# A minibinder against the sheet and helical face of Cas2

The binder covers a surface of the bacterial CRISPR-associated endoribonuclease Cas2 made up of β-strands, their adjoining loops and a helical stretch near the C-terminus. This surface mixes aliphatic and aromatic side chains with polar and charged ones, and the 93-residue minibinder meets it with four strands and nearby loops.

Target sequence: MWMLVMFDLPVDTDENRKAANDFRHDLLDFGFERCQYSVYLRFCEGREQADTWTRRVQAVLPPGGKVYCLYFTDKQYEGIVRFERRQRRKKVKNPDQYQLF

Starting binder sequence: HDPDDIELEWEDASDPEDPGTRVYVAEKEIERLLVLAIVRADGGKYTLFVALDYLDEDGNVIGVKVYKVPVRSLEEADRVLKELVAAALDELQ

This is the structural model for those sequences.
């Protein structure tokens, strides 16, 4: 199964900008991959692992802002990924070079 | 911007082996706005999730907004998404 995290964090002060940047680094250290600037995805082996990573993400979440977690089956994720790849290929003149997330 | 002028395509990303859950995705770059929207329907309860990246002339992200909006149908999700996108495009002007 797959876990998606999307967020909008305060960046109005140097402290808040640092906290938001640290959170992005924490997600990468947790094995999430960036899909958009504030949309991150991680594979989870099952519900127990997804619950564990949800708690870990919550533990490092900075104050303020909006954070949403979604969970998908592998087939739902593949459908989302396949659609996004097609849209990005239409914009890239050399589609074999563009592999996203 | 007029929401009725916004055109977006929804792809069905549902899993046939999870029939109690429907998933739809829309993604489009419109002017300097990158739109990702996901609709999740569980037991007739729909939720729209939106991530907007605001871009400068060089393609750098200069702002982000995310939304979670309860809706009654994909049709309502589409309408709400178009309202959010139109408002975001007005902010870029």

All structures and effects described here come from computational prediction, and real binding may differ. Each step makes substitutions in the incumbent, the best design so far, and is compared with it.

## The target's helical stretch and sheet

Step 1 puts alanine in place of binder Glu11, which lies against target Phe83 and forms a salt bridge with Arg86, and valine in place of Leu36, which touches target Val39. Predicted affinity is essentially unchanged, and the starting design remains the incumbent. Ala11 still meets target Phe83, while Val36 touches target Gln36 instead. The lost salt bridge appears dispensable, although new contacts elsewhere could be compensating.

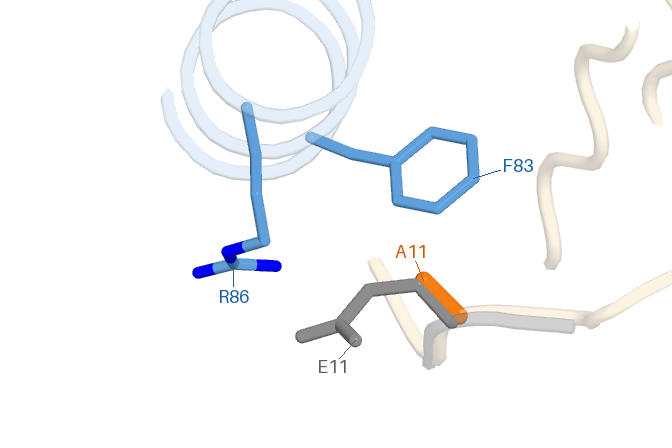
Alanine in place of binder Glu11 beside target Phe83 and Arg86, with the old side chain gray, the new one orange and target residues blue. Only one of the repeated predictions is pictured each time, with dashes for its possible hydrogen bonds; a bond that most other predictions lack is treated as absent in the text.

Step 2 introduces phenylalanine in place of binder Val23, which rests on target Phe72 and Gln76, and glutamine in place of Leu34, next to target Gln36. Predicted affinity is lower, so neither is kept. Phe23 additionally reaches target Ile80 and Gln34 retains its partner, but binder Ile38 moves from target Phe72 to Leu70. The ring may crowd its neighbours, or the polar glutamine may pack less well than leucine.

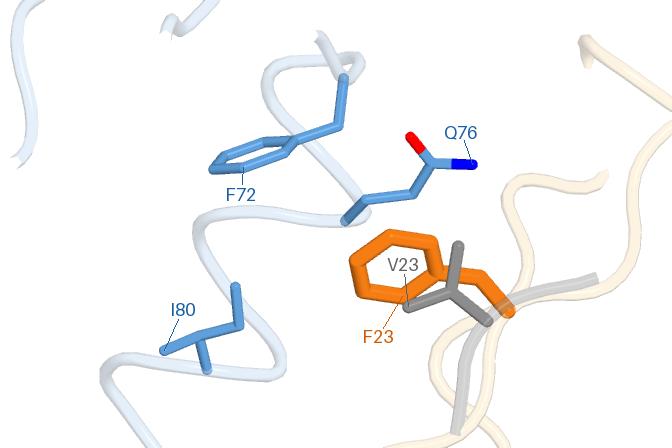
Phenylalanine in place of binder Val23, with target Phe72, Gln76 and Ile80.

Step 3 places tryptophan alone in place of binder Glu11, the partner of target Phe83 and Arg86. Predicted affinity holds level and the incumbent stays. The indole lies against both residues and hydrogen-bonds to the backbone of target Gly79. With alanine also tolerated, this loop position seems to need neither a charge nor a particular size.

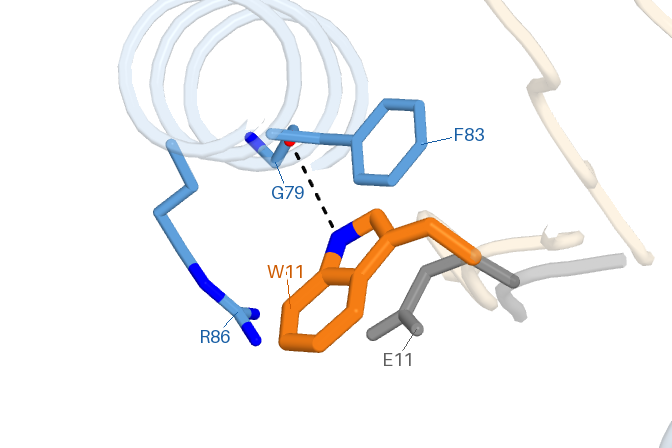
Tryptophan in place of binder Glu11, with target Gly79, Phe83 and Arg86.

In step 4, glycine stands in place of binder Glu27, which pairs with target Arg88 but lies close to the like-charged Glu84. Phenylalanine stands in place of Leu36, in contact with target Val39. The pair gives higher predicted affinity and is carried forward as the new incumbent. Phe36 spans target Leu4, Met6, Gln36, Val39 and Ile80, while Gly27 only grazes target Phe83 and Gln87. The ring plausibly fills a largely hydrophobic space that leucine and valine leave open, and glycine removes a repulsion along with the salt bridge. Their contributions cannot be separated.

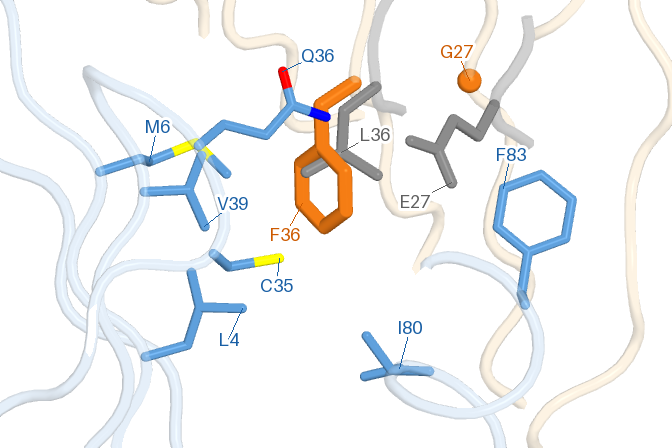
Phenylalanine in place of binder Leu36 and glycine in place of Glu27, with target Leu4, Met6, Val39, Ile80 and Phe83 among the residues shown.

## The binder's N-terminal loop and outer strands

Step 5 has glutamate in place of binder Asp15, which hydrogen-bonds to target Thr73 and touches Lys75 and Gln76, and tyrosine in place of Val64, beside target Asp8 and Ser38. The result is a lower predicted affinity, and the pair is dropped. Glu15 keeps the hydrogen bond but leaves target Gln76; Tyr64 adds target Tyr37 and a hydrogen bond to the Leu9 backbone. Binder Phe36, however, loses target Leu4, Met6 and Gln36, suggesting that one or both larger side chains unsettle the central packing.

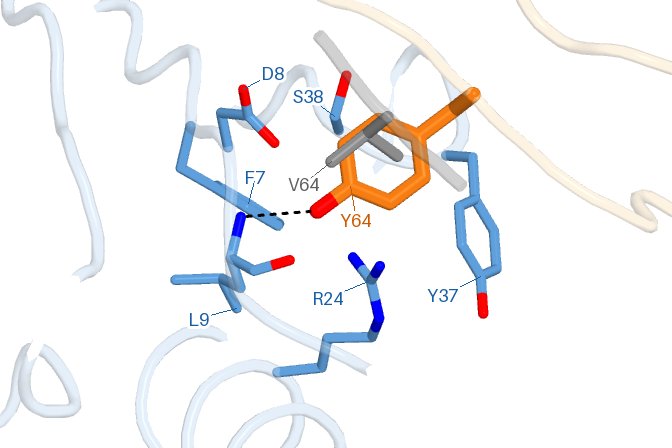
Tyrosine in place of binder Val64, with target Asp8, Leu9, Tyr37 and Ser38 nearby.

Step 6 changes only the loop, with tyrosine in place of binder Asp15 at its site against target Thr73, Lys75 and Gln76. Predicted affinity is much lower, and aspartate stays. Tyr15 touches only target Lys75, and the hydrogen bond is gone. A compact carboxylate probably suits this polar spot, with its hydroxyl donor and nearby positive charge, better than a ring does.

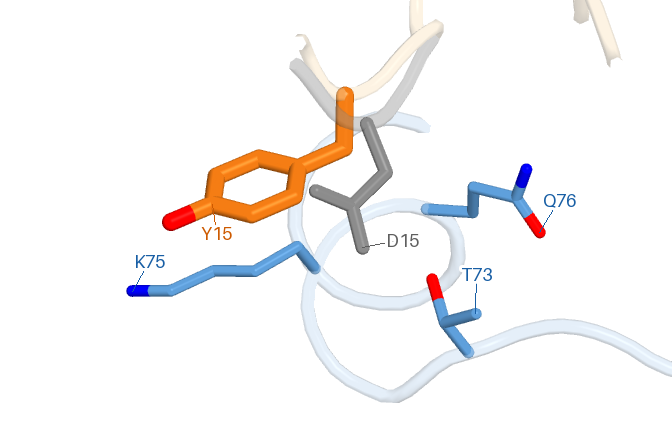
Tyrosine in place of binder Asp15, with target Thr73, Lys75 and Gln76.

Step 7 uses leucine in place of both binder Ala26 and Lys65, which merely brush target Phe83 and Asp8, respectively. This variant has lower predicted affinity and is set aside. Leu26 remains marginal and Leu65 makes no lasting contact, while binder Phe36 loses target Leu4 and Ile80. The effect may be indirect, as the substituted residues' own contacts do not explain it.

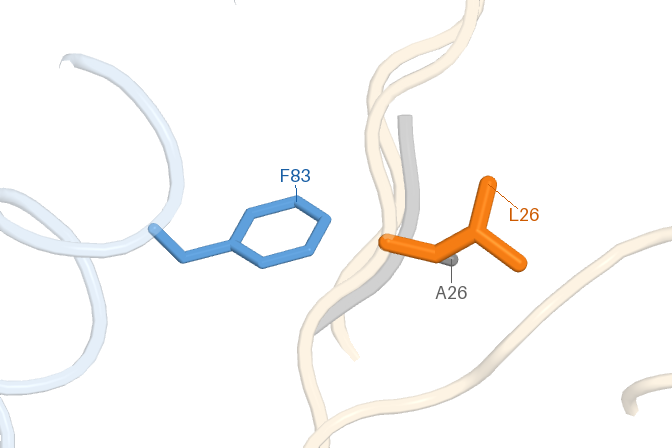
Leucine in place of binder Ala26, near target Phe83.

Step 8 combines tyrosine in place of binder Val25, which sits on target Phe83, with serine in place of Val35, in faint contact with target Gln36. Predicted affinity is far lower, and both are discarded. The binder shifts: Tyr25 finds no stable partner, Ser35 stays peripheral, and binder Glu11 and Ala13 leave the target helix. The rigid ring may fit poorly, or serine may weaken a strand that favors valine.

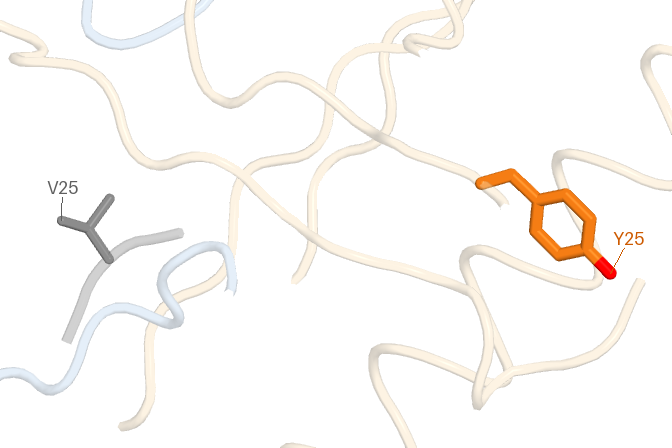
Tyrosine in place of binder Val25, with the old binder overlaid on the new pose and no target residue close enough to draw.

Step 9 brings isoleucine in place of binder Glu9, on the fringe of target Phe83 and Lys90, and methionine in place of Glu11, against target Phe83 and Arg86. A much lower predicted affinity follows, leaving the incumbent in place. In a displaced pose, Ile9 meets target Arg86, Gln87 and Arg88, Met11 has no consistent contact, and binder Asp15 loses its hydrogen bond. Given the earlier tolerance at position 11, the likelier cause is Ile9, or the removal of both acids beside a basic stretch of the target.

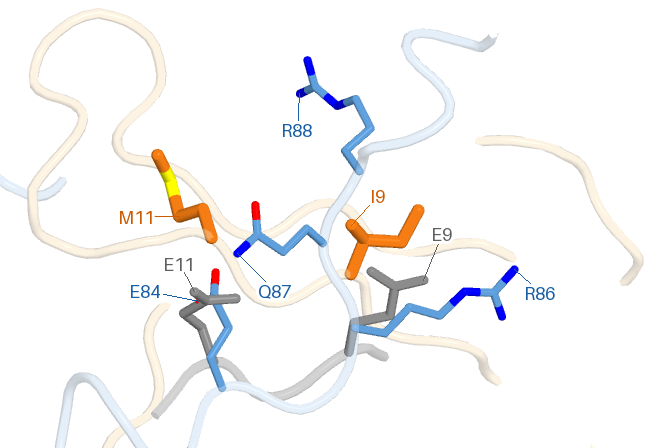
Isoleucine in place of binder Glu9 and methionine in place of Glu11, with the old binder overlaid on the new pose near target Glu84, Arg86, Gln87 and Arg88.

Step 10 sets asparagine in place of binder Thr21, which skims target Gln76, and arginine in place of Val25, on target Phe83. Predicted affinity is about the same, and the incumbent is retained. Asn21 remains marginal; Arg25 keeps target Phe83 and forms a salt bridge with Glu84. Position 25 can apparently hold a long, flexible side chain, though the ion pair brings no evident net benefit.

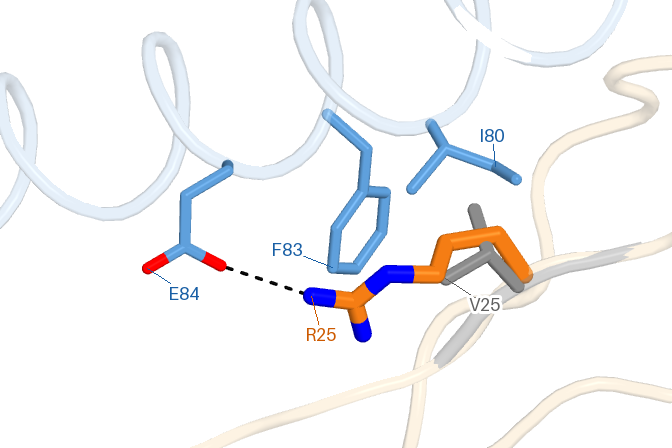
Arginine in place of binder Val25, with target Ile80, Phe83 and Glu84.

## The target's sheet and flanking loops

Step 11 has tyrosine in place of binder Phe49, which covers target Met6, Tyr68 and Leu70, and threonine in place of Val64, against target Asp8 and Ser38. With these, predicted affinity is lower, and neither is adopted. Tyr49 keeps the same partners, but Thr64 loses target Asp8 and binder Ala51 loses target Met6. Each substitution adds a hydroxyl that may be costly to bury without a hydrogen-bond partner.

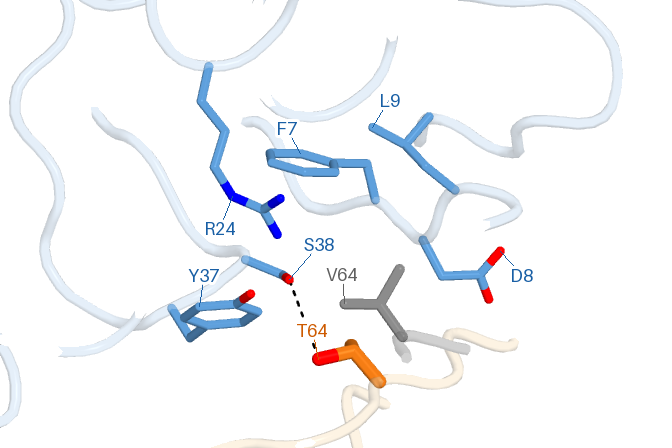
Threonine in place of binder Val64, with target Phe7, Asp8, Tyr37 and Ser38 nearby.

Step 12 tests phenylalanine in place of binder Asp15, the contact for target Thr73, Lys75 and Gln76. Predicted affinity is again much lower, so aspartate remains. The pose changes, and Phe15 scarcely reaches target Gln76. Together with the tyrosine result, this suggests that aspartate's polar contacts help to position the binder.

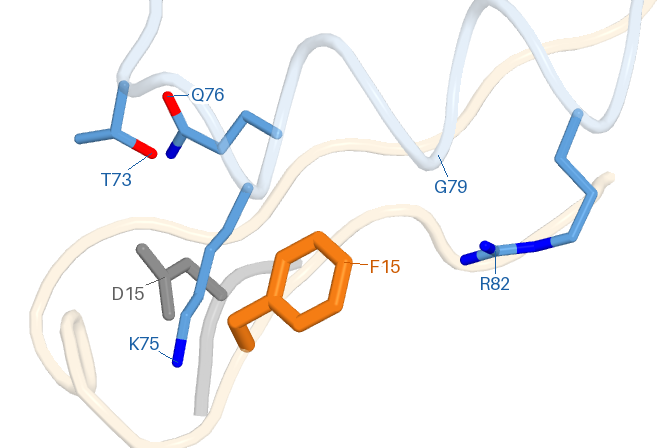
Phenylalanine in place of binder Asp15, with target Thr73, Lys75 and Gln76 among the residues shown.

Step 13 pairs valine in place of binder Asp53, which hydrogen-bonds to target Ser38 and the Tyr37 backbone, with aspartate in place of Leu55, which has no regular target partner. The variant's predicted affinity is far lower, and it is not kept. The binder moves, Val53 lands on target Leu70, and Asp55 still makes no stable contact. Losing the hydrogen bonds probably releases the target loop, although the new charge at position 55 may also contribute.

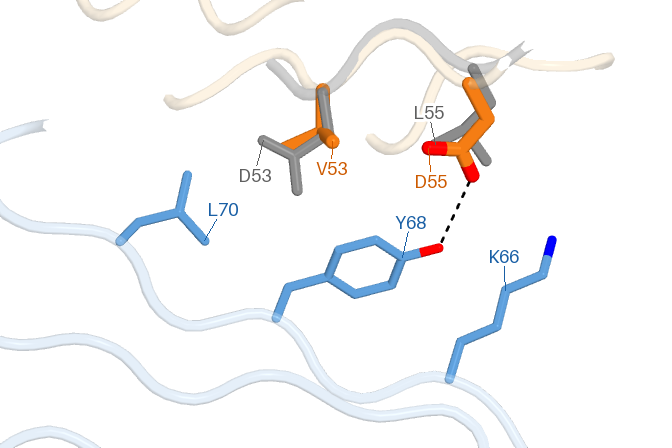
Valine in place of binder Asp53 and aspartate in place of Leu55, with the old binder overlaid on the new pose near target Lys66, Tyr68 and Leu70.

## The flanks of the interface

Step 14 introduces asparagine in place of binder Gly27, lightly touching target Phe83 and Gln87, and glutamine in place of Glu29, against target Lys91. No clear change in predicted affinity results, and the incumbent stands. Asn27 sits more closely on both partners and makes a backbone hydrogen bond to target Gln87, while Gln29 largely withdraws from target Lys91. These changes may cancel, or both may matter little.

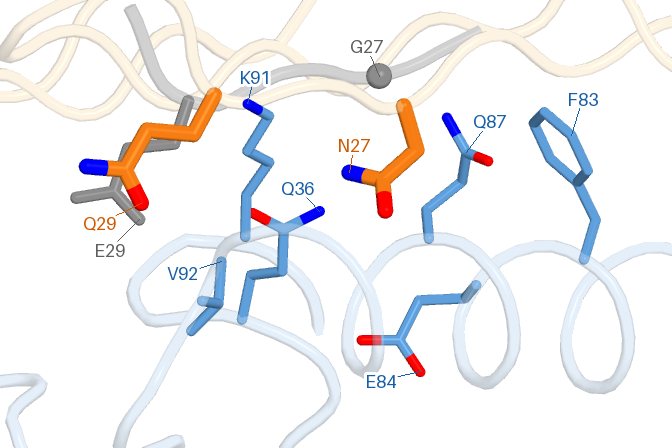
Asparagine in place of binder Gly27 and glutamine in place of Glu29, with target Phe83, Gln87 and Lys91 among the residues shown.

Step 15 makes a single substitution, methionine in place of binder Val64, next to target Asp8 and Ser38. Predicted affinity is higher, and this design becomes the incumbent. Met64 keeps both partners and extends to target Phe7. Elsewhere, binder Ile38 gains target Leu70 and Ile80, and binder Val25 gains target Ile80. A flexible, nonpolar chain seems to add reach without the rigid bulk of tyrosine or the polarity of threonine, though those two appear only in paired substitutions.

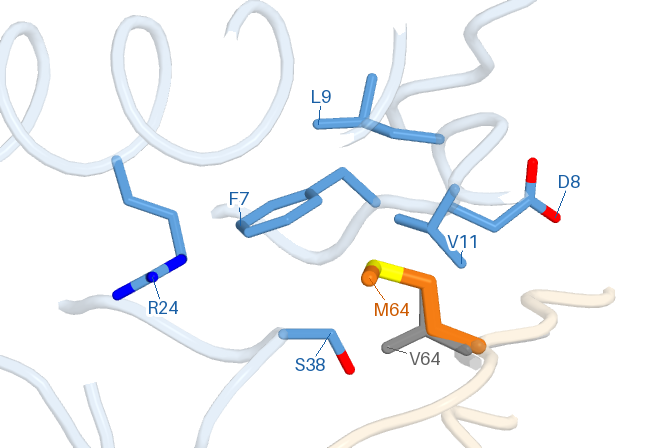
Methionine in place of binder Val64, with target Phe7, Asp8 and Ser38 among the residues shown.

Step 16 places aspartate in place of binder Ala13, which lies on target Gly79, and asparagine in place of Gly27, at the edge of target Phe83 and Gln87. Predicted affinity comes out lower, and both are dropped. Asp13 forms a salt bridge with target Arg82 and Asn27 repeats its earlier contacts, but binder Ile38 loses target Ile80. Since Asn27 is tolerated in step 14, aspartate is the likelier liability, perhaps because it brings a charge close to the helix backbone.

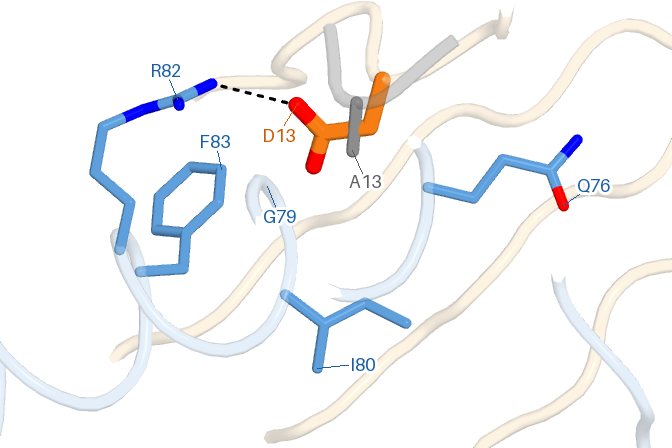
Aspartate in place of binder Ala13, with target Gly79, Ile80 and Arg82 among the residues shown.

Step 17 has threonine in place of binder Glu29, against target Lys91, and glutamine in place of Val50, which only brushes target Met6. Predicted affinity is comparable, and the incumbent is unchanged. Both new residues make only glancing contact with those same partners. As with glutamine at position 29, the contact with the lysine appears to contribute little.

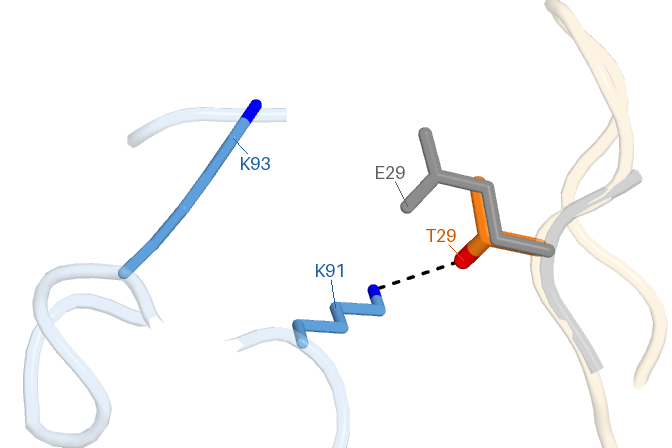
Threonine in place of binder Glu29, with target Lys91 and Lys93.

## What the predictions favor on this surface

The best design is that of step 15, with glycine in place of Glu27, phenylalanine in place of Leu36 and methionine in place of Val64. Its predicted affinity is much higher than the starting design's, and its interface is modelled with confidence.

Final binder sequence: HDPDDIELEWEDASDPEDPGTRVYVAGKEIERLLVFAIVRADGGKYTLFVALDYLDEDGNVIGMKVYKVPVRSLEEADRVLKELVAAALDELQ

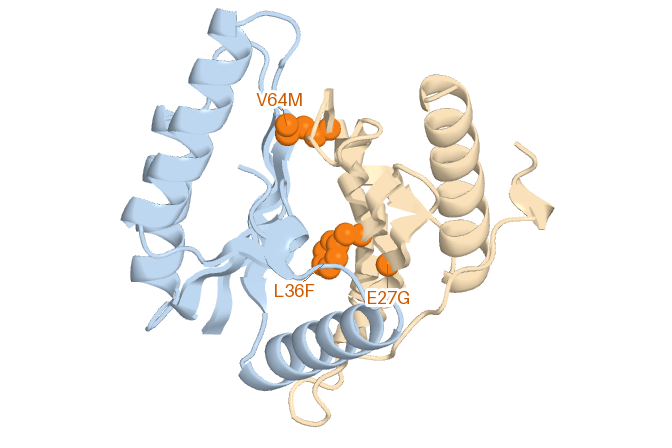
The final complex, with the target pale blue, the binder pale orange and side chains that differ from the start as orange spheres.

The predictions favor a nonpolar centre, with binder Phe36 over target Leu4, Met6, Val39 and Ile80, and binder Phe49 over target Met6, Tyr68 and Leu70. Binder Ile38 and Val66, never varied, extend this packing. Beside target Phe7, a flexible nonpolar residue such as methionine suits binder position 64.

Short acidic side chains are favored at two polar sites: binder Asp15 at target Thr73 and, on evidence from a paired substitution, binder Asp53 at the target's Tyr37–Ser38 loop. Along the target's helical stretch, the predictions support small residues at binder positions 13 and 23 and a neutral one at 27, while positions 11 and 29 are permissive.

The clearest feature to avoid is an aromatic ring at binder position 15. Paired substitutions also caution against rings at 23, 25 and 64, added hydroxyls at 49 and 64, and removing the acids at 9 and 11 together. Extra salt bridges to the helix bring no gain in predicted affinity here, so the predictions favor filling out the hydrophobic packing while preserving the two aspartates.